# Charge, shape and hydrogen bonds in a minibinder for uL23m

A surface that mixes hydrophobic side chains, charges and exposed backbone poses a chemical problem: a binder must cover the oily parts while compensating any polar groups it takes away from water. Here that surface belongs to the large ribosomal subunit protein uL23m from Planctomycetota, and the binder is a helical protein of 87 residues.

Target sequence: MHLANTRNAYSFEVHPKSNKIQIRSAVEQLYNVKVLEVRTANIKGKPRRRGRFIGLTRHWKKAVVVLHKDNRIDLF

Starting binder sequence: SEEELEEIFFDIRDIIALRVKKEIEKRGSLSIEEFKDLVYEGLDELIEEIEDELTEDQYDYLKGAGRIQMIVSVRIHLKHKYGIFNQ

All structures and binding outcomes here are computed, not measured. Each variant is made from the working design, the best so far, and compared with it. Target residues are always labelled as such; all others belong to the binder.

## Helix 1 and the hydrophobic patch

Problem. What does Glu6Arg, a charge reversal in helix 1, do to binding?

Solution. Predicted binding is greatly improved, and this variant becomes the working design. Glu6 lay against target Trp60, close to the like charge of target Glu13. Arginine keeps the tryptophan contact, although Phe9 loses touch with target Glu13. No salt bridge appears in this model, so relief of repulsion is the likely benefit.

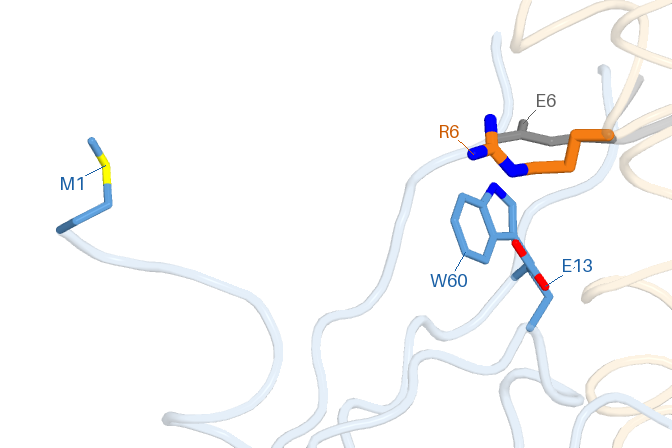
Glu6Arg, with the old side chain gray, the new one orange, and target Met1, Glu13 and Trp60 blue. Dashes in these pictures mark polar contacts in a single prediction; only those that persist from model to model count as bonds in the text.

Problem. How does Ile68Val in helix 3 fare?

Solution. It is a poorer predicted binder, so Ile68 stays. Either residue touches target Phe12, Tyr31, Ile73 and Leu75 and hydrogen-bonds through its backbone to that tyrosine. Gln69 even gains a bond to target Ser11. These contacts do not explain the loss, though the smaller valine may fill the patch less completely.

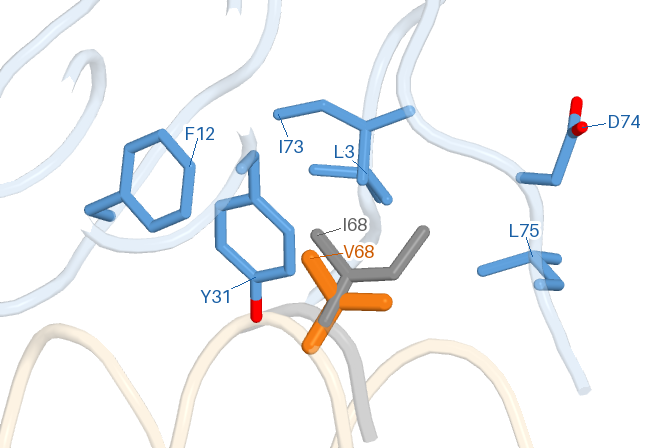
Ile68Val among target Phe12, Tyr31, Ile73 and Leu75.

Problem. Asp14Glu lengthens an acidic side chain in helix 1. What follows?

Solution. Predicted binding is essentially unchanged, and Asp14 is retained. The salt bridge to target Arg58 disappears, but Arg13 also ceases to sit near that like charge. The effects may cancel, or the bridge may contribute little.

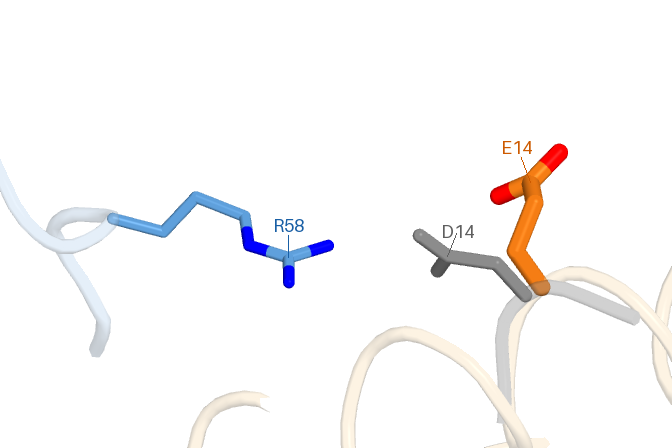
Asp14Glu beside target Arg58.

Problem. What about Asp14Pro at the same position?

Solution. This variant is predicted to bind much more weakly and is set aside. The changes around target Arg58 match those seen with glutamate, and Lys79 also loses contact with target Gln22. Since losing the bridge was tolerated before, the likelier cause is proline itself, which lacks a backbone NH and can distort a helix.

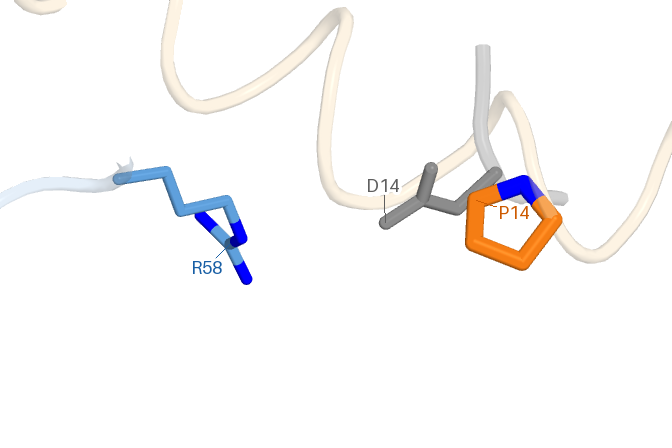
Asp14Pro beside target Arg58.

## The target's strand edge and its surroundings

Problem. Gln69Asn shortens an amide side chain in helix 3. How does binding respond?

Solution. Predicted binding is improved, and Asn69 joins Arg6 in the working design. Glutamine touched target Ser11 and Phe12 and bonded to the serine's backbone. Asparagine keeps the phenylalanine contact and hydrogen-bonds to the backbone and side chain of target Glu13, which now also forms a salt bridge with Arg6. The shorter amide seems better aligned with this strand.

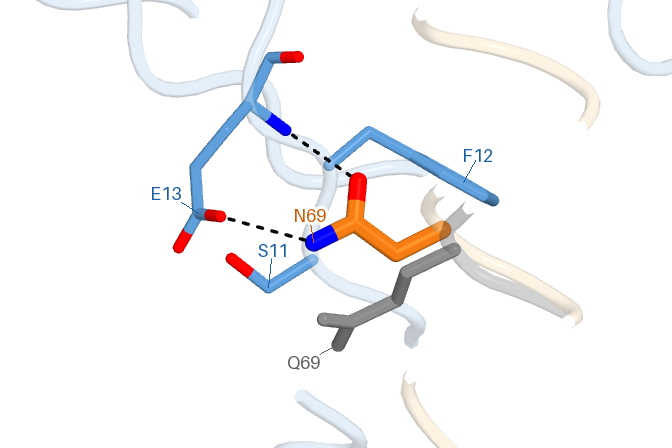
Gln69Asn alongside target Ser11, Phe12 and Glu13.

Problem. What is the effect of Glu4Leu, near the start of helix 1?

Solution. Predicted binding stays about the same, and Glu4 remains. Leucine gives up a salt bridge to target Arg48 and finds no lasting contact. Arg6 settles against target Glu13, while Asn69 loses its bond to that side chain. Neither lost interaction appears essential.

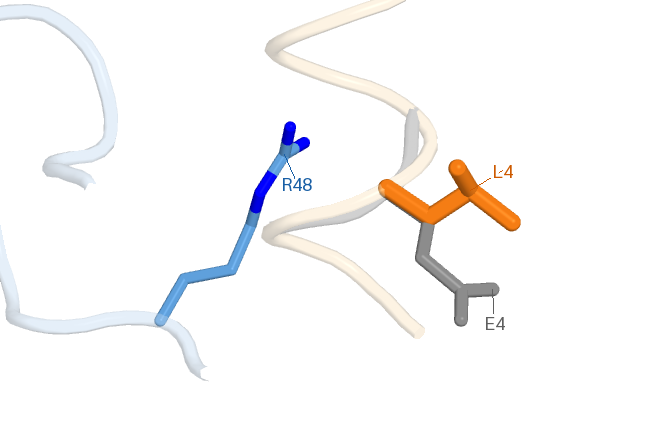
Glu4Leu with target Arg48.

Problem. How does His80Leu in helix 3 compare?

Solution. It is a much poorer predicted binder and is dropped. Like histidine, leucine rests against target His15, Lys17 and Ser18, but it cannot keep the hydrogen bond to target Gln22. Lys79 loses contact with that glutamine too. This polar corner probably prefers a hydrogen-bonding partner.

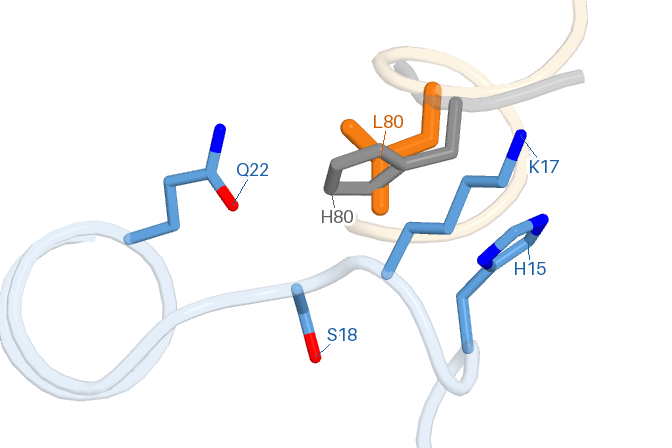
His80Leu near target His15, Lys17, Ser18 and Gln22.

Problem. What happens with Ser73Asn, also in helix 3?

Solution. Predicted binding is sharply reduced, so Ser73 stays. Asparagine preserves serine's hydrogen bond to the backbone of target Glu13, and Glu3 gains packing against target Lys46. The contacts offer no clear cause; the larger side chain may crowd the strand.

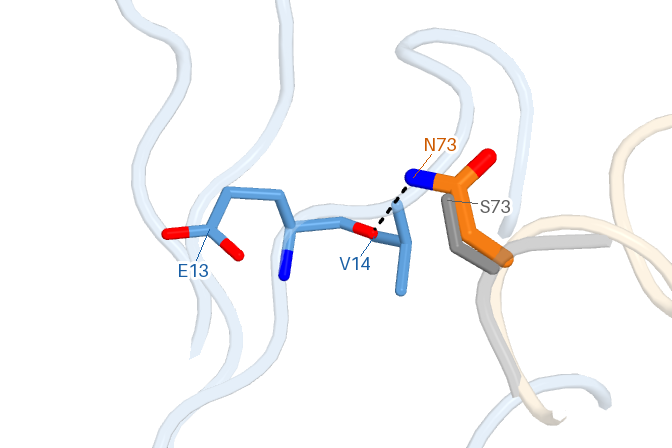
Ser73Asn next to target Glu13 and Val14.

Problem. Arg6Tyr places an aromatic ring in helix 1. What results?

Solution. The variant is predicted to bind far more weakly, and Arg6 is kept. Tyrosine lies against target Glu13 and Trp60 but forfeits the salt bridge to the glutamate. Phe9 and Tyr61 gain contacts with target Glu13, and Glu7 pairs with target Arg48, evidently without compensating. Arginine's advantage over both glutamate and tyrosine suggests that positive charge matters here.

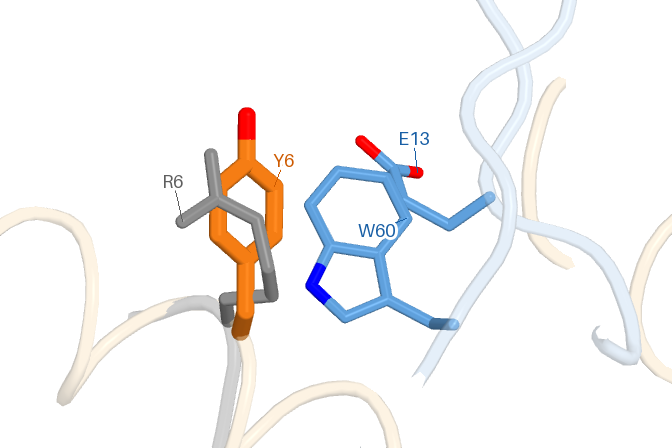
Arg6Tyr with target Glu13 and Trp60.

## The rim and the target's loops

Problem. What does removing a charge from helix 3 with Lys79Gln do?

Solution. Predicted binding is about unchanged, and the working design keeps Lys79. Lysine leans on target Gln22, whereas glutamine only grazes it, so this contact probably adds little.

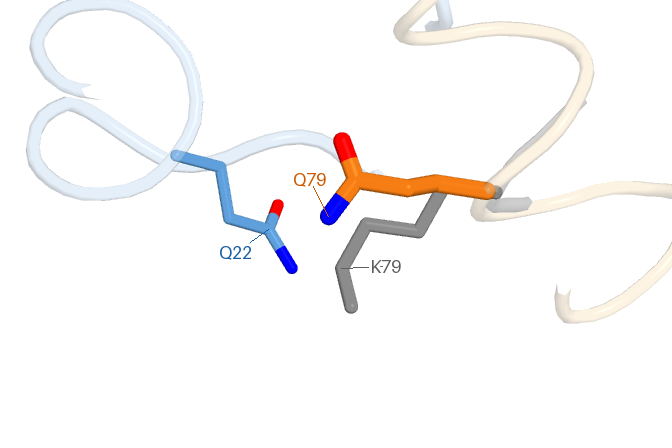
Lys79Gln beside target Gln22.

Problem. How does Glu7Gly in helix 1 fare?

Solution. It is expected to hurt binding and is not adopted. Glu7 touched target Thr57 and held target Arg58 through a salt bridge and hydrogen bonds involving the backbone. Glycine merely brushes target Arg48, and Asn69 loses its bond to the side chain of target Glu13. The lost grip on the loop is a plausible cause, perhaps compounded by glycine's flexibility.

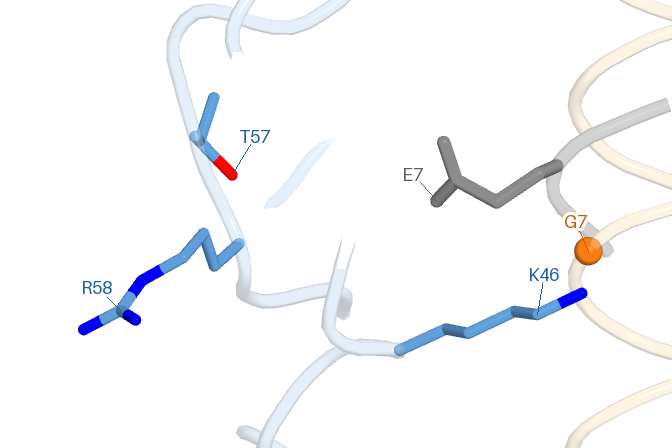
Glu7Gly with target Lys46, Thr57 and Arg58.

Problem. What comes of His80Ile in helix 3?

Solution. Predicted binding is reduced, so His80 remains. Contacts with target His15, Lys17 and Ser18 survive, but the hydrogen bond to target Gln22 does not. Arg6 and Asn69 shift as they did in the tolerated Glu4Leu variant, which points to the missing bond at position 80 as the likelier cause.

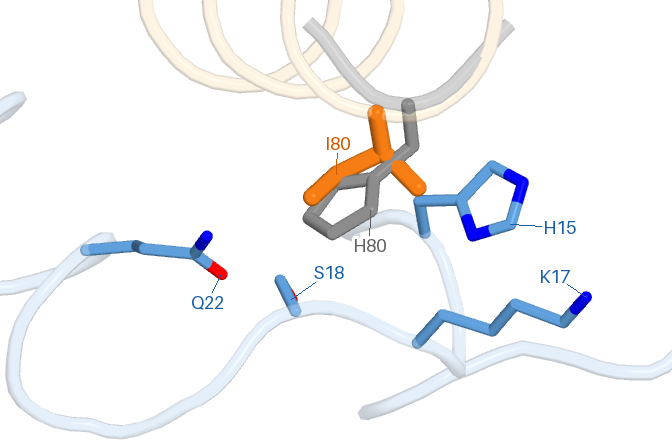
His80Ile near target His15, Lys17, Ser18 and Gln22.

Problem. Phe10Tyr adds a hydroxyl group in helix 1. How does binding respond?

Solution. The variant is a far poorer predicted binder, and Phe10 is retained. The ring still meets target Arg58 and Trp60, but a hydrogen bond replaces its packing against target Glu13. Asn69 makes the opposite exchange with that side chain. Burying the hydroxyl may cost more than its new bond returns.

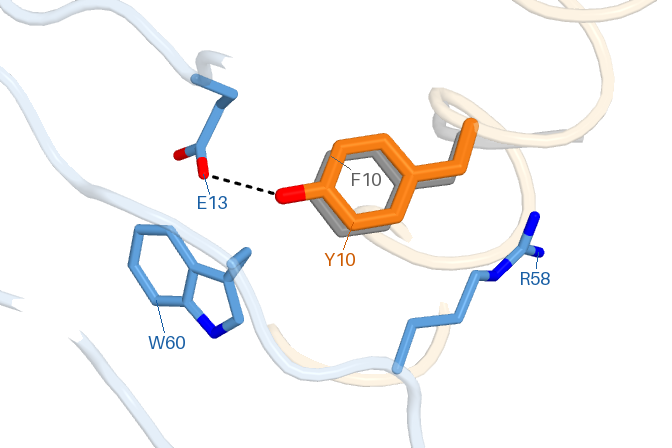
Phe10Tyr among target Glu13, Arg58 and Trp60.

Problem. What is the effect of the neighbouring substitution Asp11Met?

Solution. Predicted binding is greatly reduced, so Asp11 stays. Methionine loses the salt bridge to target Arg58 and makes no stable contact instead. Glu7 also loses its contact with target Thr57 and the bond from its own backbone to target Arg58, while Asn69 releases the side chain of target Glu13. Asp11 may help hold the target's loop against helix 1.

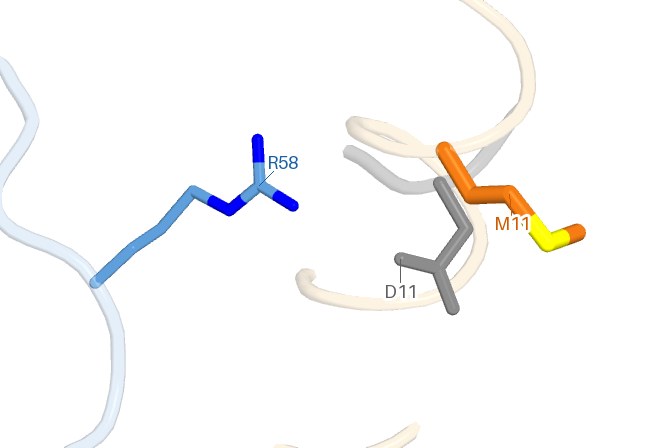
Asp11Met beside target Arg58.

Problem. How does His80Asn in helix 3 compare?

Solution. Predicted binding is roughly unchanged, and His80 is kept. Asparagine preserves the contacts with target His15, Lys17 and Ser18 as well as the hydrogen bond to target Gln22. Arg6 and Asn69 shift just as with isoleucine. Together, the variants at position 80 suggest that hydrogen bonding matters more than the ring.

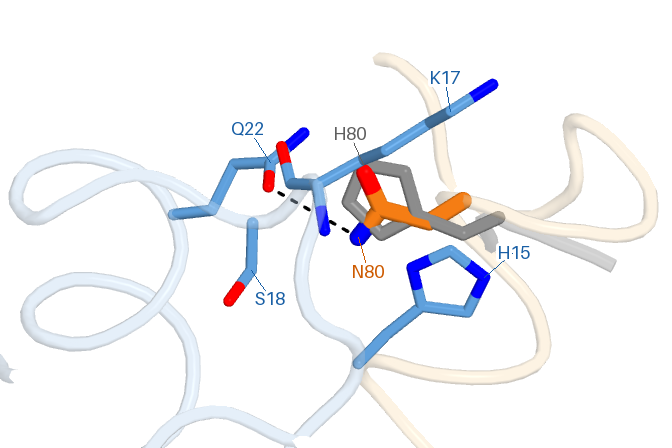
His80Asn near target His15, Lys17, Ser18 and Gln22.

Problem. What happens with Tyr40Leu in helix 2?

Solution. The variant is predicted to bind more tightly and becomes the working design. Tyrosine had no persistent target contact, whereas leucine nestles against target Leu75 and Phe76. Ile68 now also reaches target Tyr10, and Ile71 reaches target Leu75. The gain probably comes from a broader hydrophobic contact.

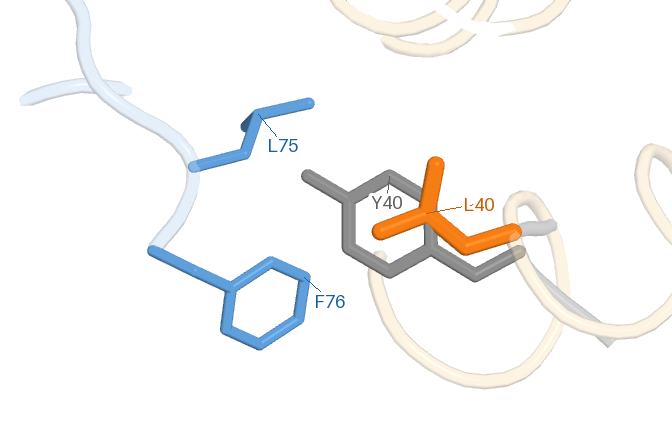
Tyr40Leu with target Leu75 and Phe76.

## The whole interface

The best design in the series is Glu6Arg/Tyr40Leu/Gln69Asn, a far better predicted binder than the start, with a confidently modelled interface.

Final binder sequence: SEEELREIFFDIRDIIALRVKKEIEKRGSLSIEEFKDLVLEGLDELIEEIEDELTEDQYDYLKGAGRINMIVSVRIHLKHKYGIFNQ

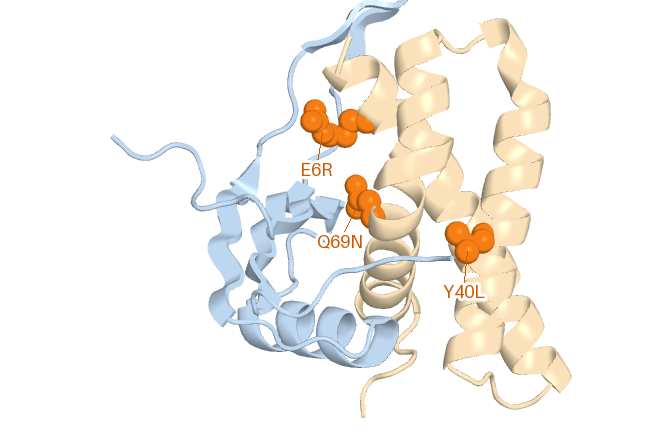
The final complex, with the target pale blue, the binder pale orange and the Glu6Arg/Tyr40Leu/Gln69Asn side chains as orange spheres.

The predictions favor a hydrophobic centre, with isoleucine rather than valine at position 68 and leucine at 40 reaching target Leu75 and Phe76. Ile71, Val72 and Ile76 extend this surface in the model, though they were not varied.

Around target Glu13, they favor a positive side chain at 6, phenylalanine at 10, a short amide at 69 and a small serine at 73. Toward the rim, they favor acids at 7 and 11 facing target Arg58, and histidine or asparagine at 80 to hydrogen-bond with target Gln22.

Positions 4, 14 and 79 each tolerate a substitution with little predicted effect. The predictions argue against proline at 14, glutamate at 6, tyrosine at 6 or 10, asparagine at 73, aliphatic residues at 80, and removing the acid at 7 or 11.